# Editing a nanobody against a pyridoxamine 5'-phosphate oxidase family protein

The target was a pyridoxamine 5'-phosphate oxidase family protein from Leptotrichiaceae.

Target sequence: MDIKKEFETIMKDQAQIALATSVNDIPNVRITNFFYCGDSKALFFGSAKNSKKIEEFASNSHVAFTTVPKNESKYVRAQGIIKKSEKTVYDVKEAFVAKNPKMEFIIDNFGDNLDLFEIPLSEVTVTLENQEVHKLKL

Starting nanobody, numbered sequentially rather than by an antibody scheme: QVQLQESGGGLVQAGGSLRLSCAASAAISQFDVVGWYRQAPGKERAAAAAAFGNVSRPAADSVKGRFTISRDNAKNTVYLQMNSLKPEDTAVYYCAAWRFDYGEYDYWGQGTQVTVSS

Computed backbone of the complex, before any changes:
């Protein structure tokens, strides 16, 4: 059993996460598109400048997520510290578009109005079929 | 399920103006992206104008300076102001919206005809 391979497959194939935040003990959650970069061991997503969730990140950078399976029971959960990336969405356009073709239109027309955020990952929880749960240190 | 309904199309002389409206059945403020697309007979549907958050732009050089997209969150409505209309602007115009974070959820209206006579 190669749990790292299972992790990488889930992060490649699943398109969205549910991203949880908390401000003053009040939680919030939303779906967002993402991609994972194995080289940097970080999850990336773009956000419109001045969106409400950016204010939540600035108030409390501790976040959690689950991937959102569509036609399967496998998923990945993790916690992390979110930060604004030094990269722009233009720098990572190919990775976004490979995973979500709709990102091409958005980046091409509105990339200047997006910020790129990243969540470095050190440990993830991988859930497989039949609720088989594994912790994986990256 | 969000429904979008266009209105304001019609027949107009070249050089004239029209304002299209797109009424949404849910709060339009929840959408990061709104746009107007058009399809002329025998052509593919193409972006005419789009807005992301507070930023808007024409989507084609042929409409630059002539078309302006805006939204009024209080009225749950997206607008397309079309000035200096030309016969080549004749098309069915569609309103579209989605959340940036929900890239899989596109919402489209049924379209409104704009006809520009020479």
């Amino acid at each position: 059993m190669d749990i790292k391979k299972e992790f990488e497959t889930i992060m490649k194939d699943q398109a969205q996460i549910a991203l949880a935040t908390s401000v003053n003990d009040i939680p919030n959650v939303r779906i967002t598109n993402f991609f994972y970069c194995g080289d940097s061991k970080a999850l990336f997503f773009g956000s419109a400048k001045n969106s409400k969730k950016i204010e939540e990140f600035a108030s409390n950078s501790h976040v959690a997520f689950t991937t959102v399976p569509k036609n399967e029971s496998k998923y990945v959960r993790a916690q992390g510290i979110i930060k604004k990336s030094e990269k722009t969405v233009y720098d990572v356009k190919e990775a976004f578009v490979a995973k979500n073709p709709k990102m091409e239109f958005i980046i091409d027309n509105f990339g200047d109005n997006l910020d790129l955020f990243e969540i470095p990952l050190s440990e993830v929880t991988v859930t497989l079929e039949n609720q088989e749960v594994h912790k994986l240190k990256l | 399920q969000v429904q979008l309904q266009e209105s304001g199309g019609g027949l107009v002389q070249a050089g004239g103006s029209l304002r299209l409206s797109c009424a949404a059945s849910a709060a339009i403020s929840q959408f990061d992206v709104v746009g107007w697309y058009r399809q002329a007979p025998g052509k593919e549907r193409a972006a005419a104008a789009a807005a992301f958050g507070n930023v808007s732009r024409p989507a084609a050089d042929s409409v630059k300076g002539r078309f302006t997209i805006s939204r009024d969150n209080a009225k749950n409505t997206v607008y397309l102001q079309m000035n200096s209309l030309k016969p080549e602007d004749t098309a069915v115009y569609y309103c579209a919206a989605w959340r940036f974070d929900y890239g899989e959820y596109d919402y489209w209206g049924q379209g409104t005809q704009v006809t520009v006579s020479s």

All structures and binding effects described here were predicted, not measured.

## Gly103→Pro

My read on Gly103→Pro was a large gain in predicted affinity. In the binder's CDR3 loop, glycine had made a backbone hydrogen bond to target Lys102, whereas proline packed against target Asn100 and Lys102. Proline's ring adds nonpolar surface and restricts the backbone, which may have outweighed the loss of binder Asp101's salt bridge to target Lys53. This variant became the template for further edits.

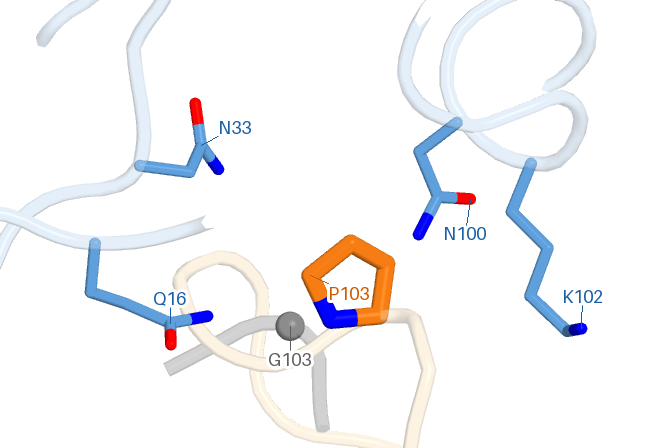
Gly103→Pro, with the old residue gray, the new one orange, and target Gln16, Asn33, Asn100 and Lys102 blue. These views use one predicted model apiece and draw its polar contacts as dashes; a bond that most other predictions lack is treated as absent in the text.

## Val33→Ser, Phe52→Val, Pro58→Thr and Pro103→Gln

The computed effect of these four edits was strongly unfavorable for binding. In the template, Val33 had rested on target Ile106, Phe52 on target Phe110 and Leu114, and Pro103 on target Asn100 and Lys102. Smaller or more polar replacements may have weakened this packing, but the variant could not be placed reliably on the target.

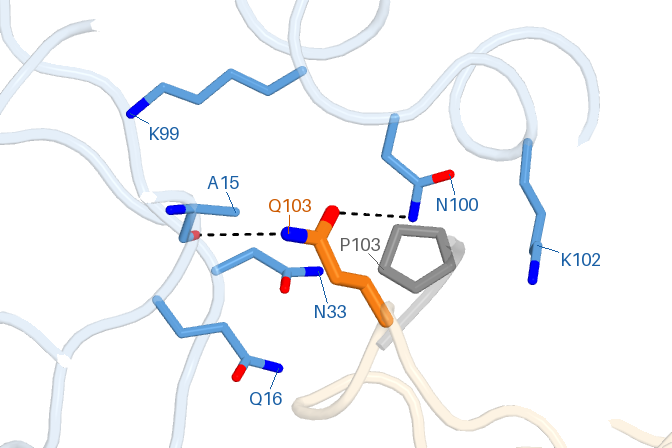
Pro103→Gln near target Gln16, Asn33, Asn100 and Lys102.

## Arg57→Thr, Pro58→Ala and Glu104→Asp

These edits were predicted to help binding, and all three entered the template. In CDR2, Thr57 gave up arginine's hydrogen bond to the backbone of target Asn109, but Ala58 settled against target Phe105, Asn109 and Phe110, where proline had only grazed Asn109. In CDR3, Asp104 kept glutamate's hydrogen bond to target Gln16 and added one to target Asn100. Shorter side chains perhaps allowed a closer fit, though no single edit could be credited.

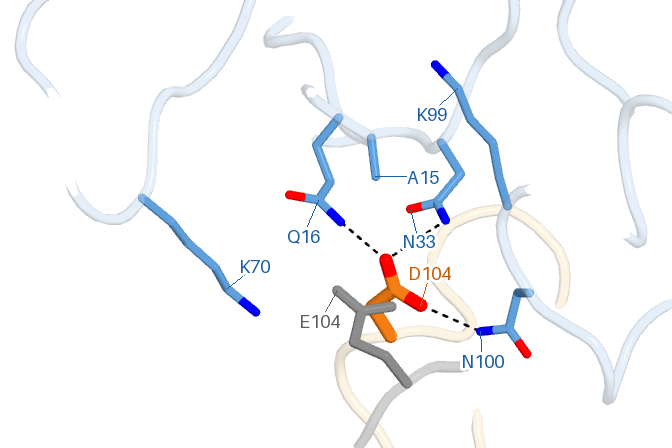
Glu104→Asp near target Gln16, Asn33 and Asn100.

## Thr57→Trp, Tyr102→Leu, Pro103→His and Asp104→Asn

The sequence containing these edits was modelled as binding more loosely than the template. His103 lay against target Ala15 and Gln16, abandoning proline's contacts, and Asn104 lost aspartate's hydrogen bonds. Leu102 kept target Ile31 but let go of Gln16, while bulky Trp57 still only brushed target Phe110. Disruption of CDR3 seemed the likeliest cause.

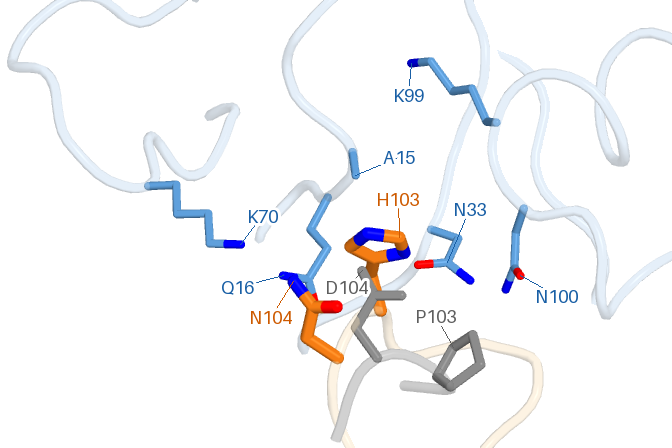
Pro103→His and Asp104→Asn, with the old binder laid onto the new pose, near target Ala15, Gln16, Lys70 and Asn100.

## Gln30→Ser, Arg99→Asn, Phe100→Val and Tyr102→Arg

Against this target, these edits were predicted to be favorable, and the variant became the template. Binder positions 30 and 99 made no lasting contact before or after. Val100 kept target Ser47 and Leu114, trading Gly46, Met103 and Ile106 for Ala48, while Arg102 retained only target Ile31. Meanwhile, binder Trp98 reached target Met103, and binder Tyr105 reached target Gln16 and Ile31. The benefit may have come from repacking across the whole loop.

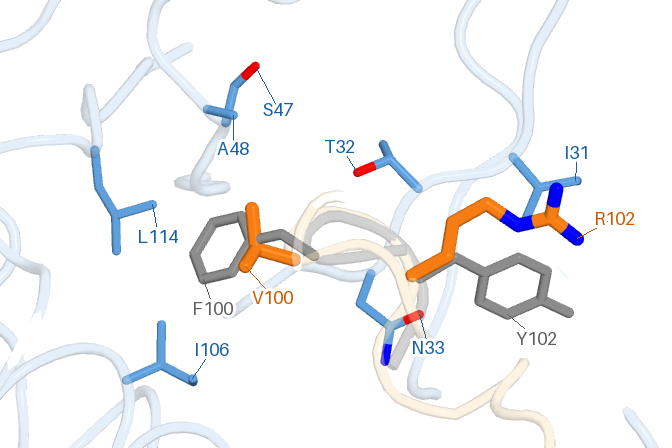
Phe100→Val and Tyr102→Arg near target Ile31, Ser47, Ala48 and Leu114.

## Phe52→Thr, Ser56→Arg, Ala58→Val and Val100→Ile

I read this combination as a large loss in predicted affinity. No trustworthy pose emerged, so the new contacts were unknown. The template's Phe52 had spanned target Ala48, Ile106, Phe110, Asn113 and Leu114, a mostly hydrophobic patch that small, polar threonine would probably cover poorly. The other edits could also have contributed.

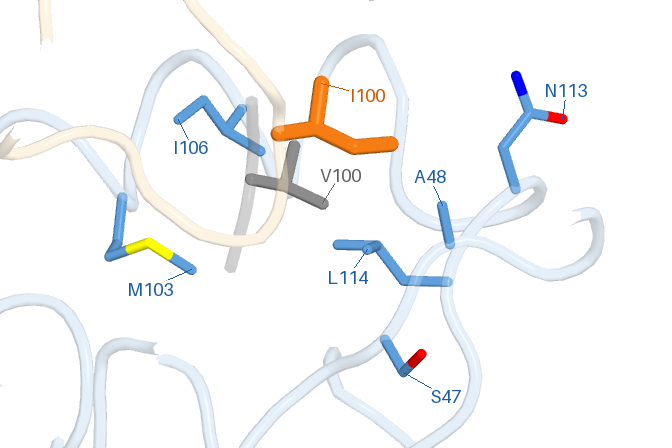
Val100→Ile near target Ser47, Ala48, Met103 and Leu114.

## Phe31→Leu

The computed effect of Phe31→Leu was neutral for binding, and the template stayed unchanged. Neither side chain at this CDR1 position touched the target consistently. Binder Phe52 lost its packing with target Ile106, as did binder Asp101 with target Lys53, at no evident cost.

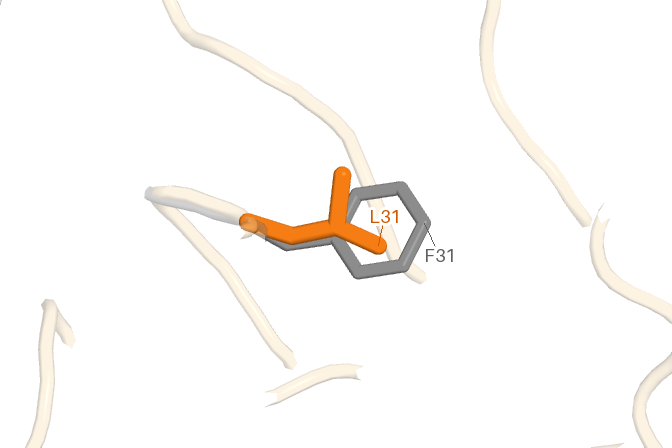
Phe31→Leu, with no target residue close enough to draw.

## Ser56→Arg

Ser56→Arg was predicted neither to help nor to hurt binding, and was not kept. Arginine preserved serine's contact with target Phe110 and added packing and a hydrogen bond to target Asn113. The cost of ordering and partly desolvating a long, charged side chain may have cancelled those gains.

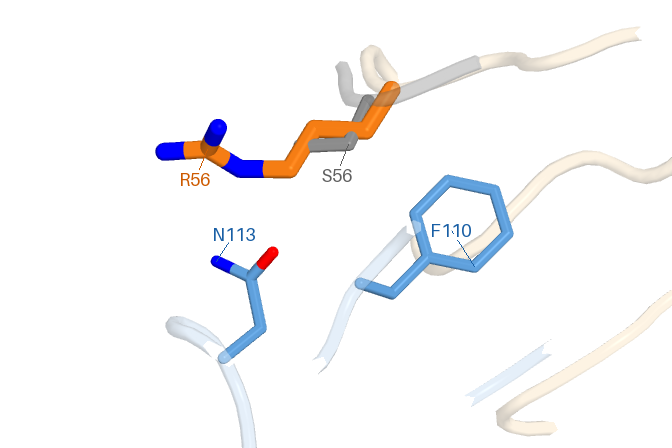
Ser56→Arg beside target Phe110 and Asn113.

## Phe52→Leu

The sequence containing Phe52→Leu was expected to bind about as tightly as the template, which kept phenylalanine. Leucine held target Phe110 and Leu114 but lost Ala48, Ile106 and Asn113, while binder Asp32 picked up target Ala48. A sizeable hydrophobic side chain apparently sufficed here, even without an aromatic ring.

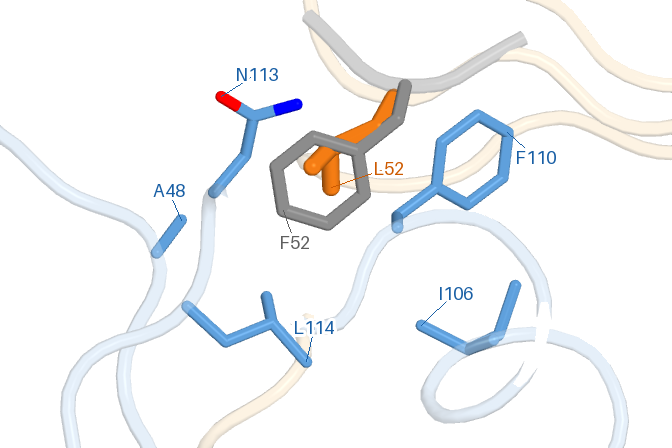
Phe52→Leu among target Ala48, Ile106, Phe110, Asn113 and Leu114.

## Phe52→Thr, Ala59→Met, Arg102→Leu and Asp104→His

For binding to the target, this set was predicted to be highly unfavorable. It yielded no dependable pose. Both Phe52's hydrophobic packing and Asp104's hydrogen bonds, which in this template reached target Gln16, Asn33 and Asn100, were plausible casualties, but the edits' effects could not be separated.

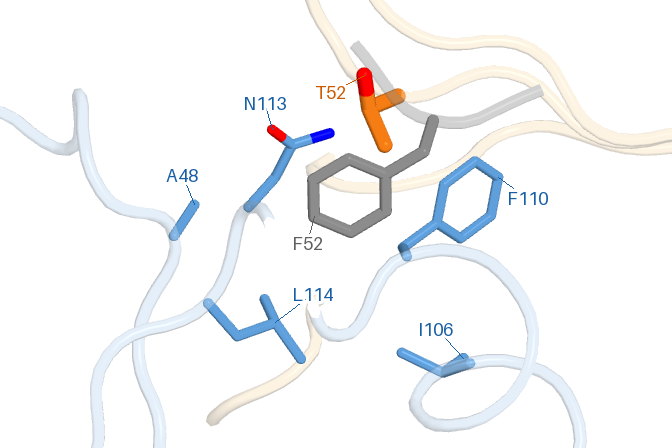
Phe52→Thr near target Ile106, Phe110 and Leu114.

## Phe52→Met, Asn54→Gly, Ser56→Gly and Thr57→Arg

My read on these CDR2 edits was a loss in predicted affinity. Met52 kept target Ala48, Phe110 and Leu114, Gly56 lost target Phe110, and position 54 still made no steady contact. Arg57 packed against target Asn109 and Phe110, but binder Ala58 lost both, along with target Phe105, which binder Ala59 picked up. Arginine may have displaced its neighbor, or the glycines may have loosened the loop.

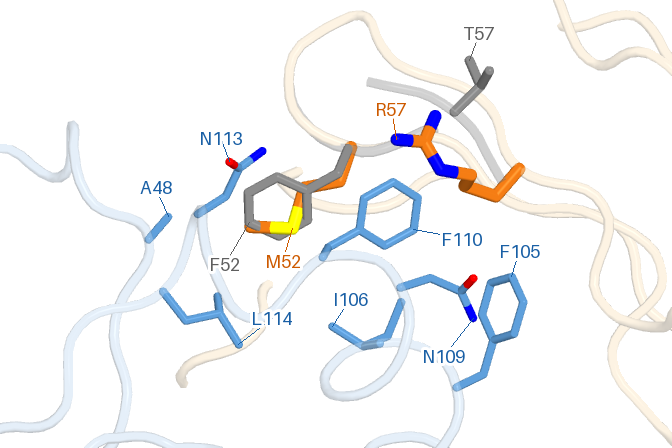
Phe52→Met and Thr57→Arg near target Ala48, Phe105, Asn109, Phe110 and Leu114.

## Ser56→Gly

On its own, Ser56→Gly had an unfavorable computed effect on binding. Serine had packed against target Phe110, which glycine hardly reached. Farther away, binder Val100 exchanged target Ser47 and Ala48 for Gly46, and binder Arg102 lost target Ile31. Since arginine had been tolerated, position 56 seemed to need some side chain, whether for packing or to restrain the backbone.

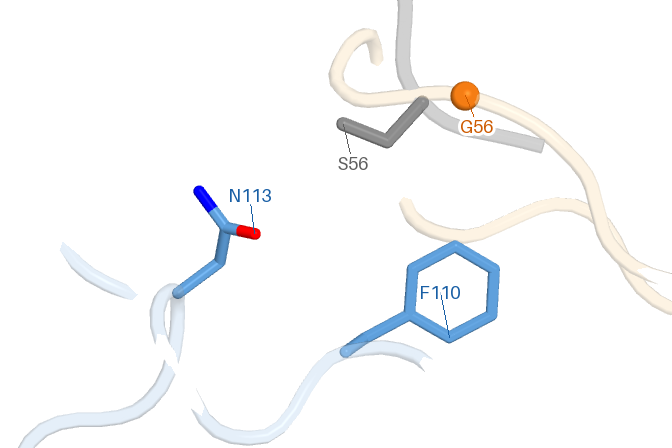
Ser56→Gly beside target Phe110 and Asn113.

## Phe52→Met, Ser56→Gly, Trp98→Phe and Asp104→Gly

Together, these edits were predicted to hurt binding. Met52 retained most of phenylalanine's contacts, but Phe98 no longer reached target Met103, and Gly104 shed aspartate's hydrogen bonds. New contacts between binder Tyr37 and target Lys102 evidently did not compensate. Because Ser56→Gly had been unfavorable alone, the cost of the other edits remained uncertain.

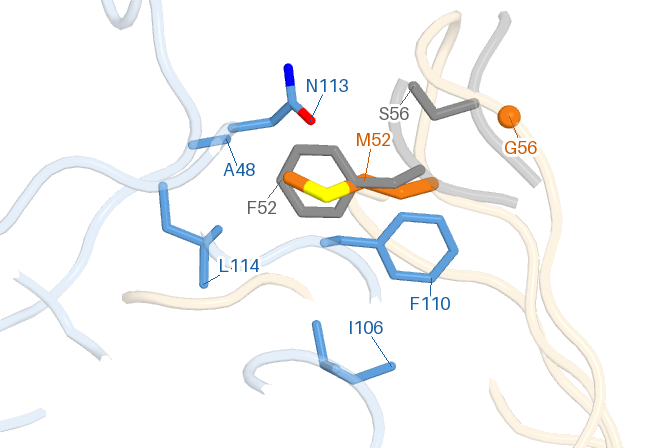
Phe52→Met and Ser56→Gly near target Ala48, Phe110, Asn113 and Leu114.

## Phe52→Lys, Asp101→Tyr and Pro103→Val

The sequence containing these edits was predicted to bind far more loosely, and its placement was too uncertain to assign contacts. In the template, Asp101 had formed a salt bridge with target Lys53 and backbone hydrogen bonds with target Thr32 and Asn33. Tyrosine removed that negative charge, valine removed proline's constraint, and lysine put a charge where Phe52 had met a hydrophobic patch. Any of these could have mattered.

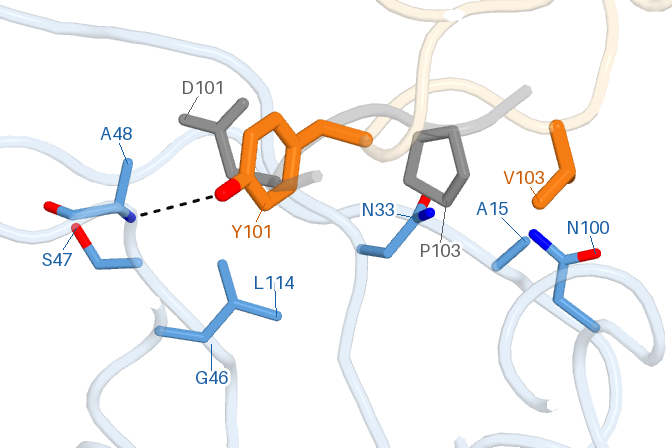
Asp101→Tyr and Pro103→Val near target Ala15, Asn33, Ser47 and Asn100.

## Val100→Tyr

Against this target, Val100→Tyr was predicted to be unfavorable. Tyrosine kept valine's contacts with target Ser47, Ala48 and Leu114, and even hydrogen-bonded to the Ala48 backbone. However, binder Phe52 lost target Ala48 and Ile106, and binder Trp98 lost target Met103. The larger ring probably disturbed its neighbors more than the new bond could repay.

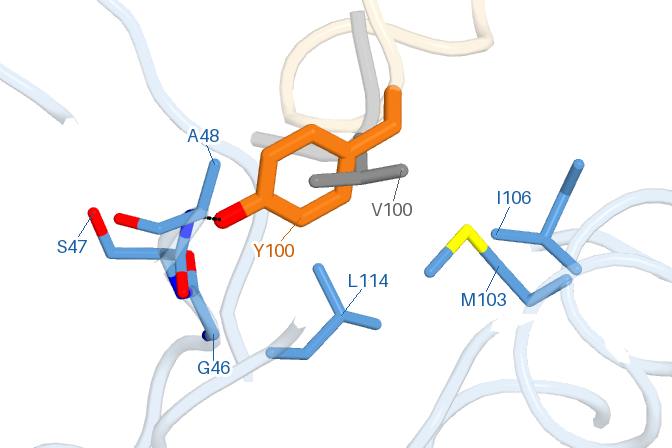
Val100→Tyr among target Ser47, Ala48, Met103, Ile106 and Leu114.

## Ser56→Ala, Ala59→Gly, Val100→Ala and Asp104→Glu

I read these edits as a large loss in predicted affinity. Ala56 still packed against target Phe110, and Gly59 lost only a faint contact with target Phe105. Ala100, however, merely grazed target Met103 and Leu114, and Glu104 lost aspartate's hydrogen bonds despite having the same charge. Too little bulk at 100 and too much length at 104 offered a plausible explanation.

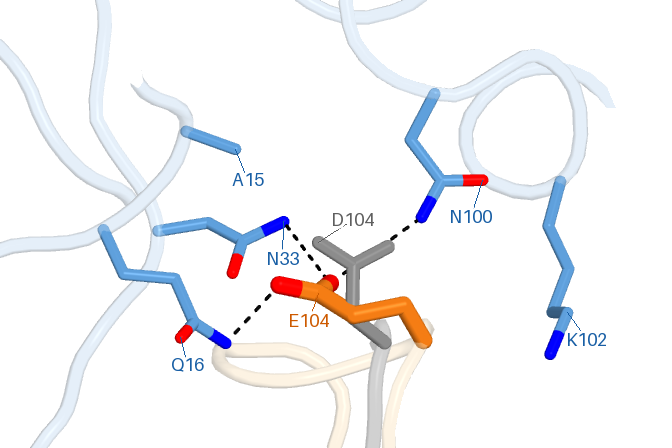
Asp104→Glu near target Ala15, Gln16, Asn33 and Asn100.

## The resulting design

The best design carried Gln30→Ser, Arg57→Thr, Pro58→Ala, Arg99→Asn, Phe100→Val, Tyr102→Arg, Gly103→Pro and Glu104→Asp. It was predicted to bind far better than the starting nanobody, with a confidently modelled interface.

Final sequence: QVQLQESGGGLVQAGGSLRLSCAASAAISSFDVVGWYRQAPGKERAAAAAAFGNVSTAAADSVKGRFTISRDNAKNTVYLQMNSLKPEDTAVYYCAAWNVDRPDYDYWGQGTQVTVSS

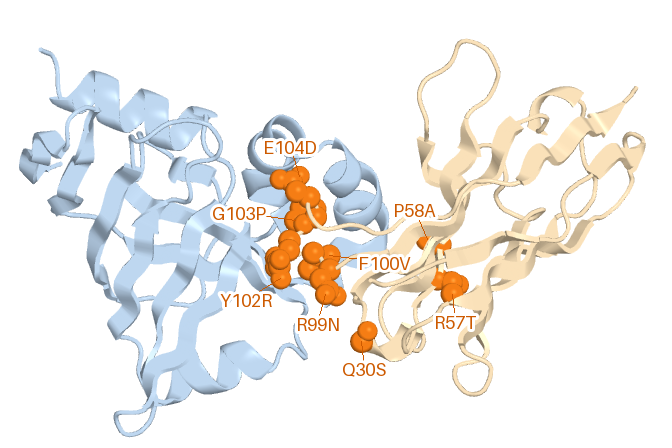
The final complex, with the target pale blue, the binder pale orange and side chains that differ from the start as orange spheres.

## What this target wants from a binder

The predictions favored hydrophobic cover for target Phe105, Ile106, Phe110 and Leu114, supplied largely by CDR2. Binder position 52 suited phenylalanine or leucine, 56 accepted serine or arginine, and a small alanine fitted at 58. Glycine at 56 was disfavored, as was every combination with valine, threonine or lysine at 52.

In CDR3, the clearest preference was for proline at 103. Mostly from combined edits, the predictions also favored a compact valine at 100, rather than tyrosine or alanine, and a short, hydrogen-bonding aspartate at 104, facing target Gln16, Asn33 and Asn100. Binder Trp98's broad packing and Asp101's salt bridge to target Lys53 looked worth preserving, as did the salt bridge from the unedited Asp106 to target Lys102. Overall, the predictions favored side chains that fitted alongside their neighbors, and gave no reward to larger ones merely for adding a hydrogen bond.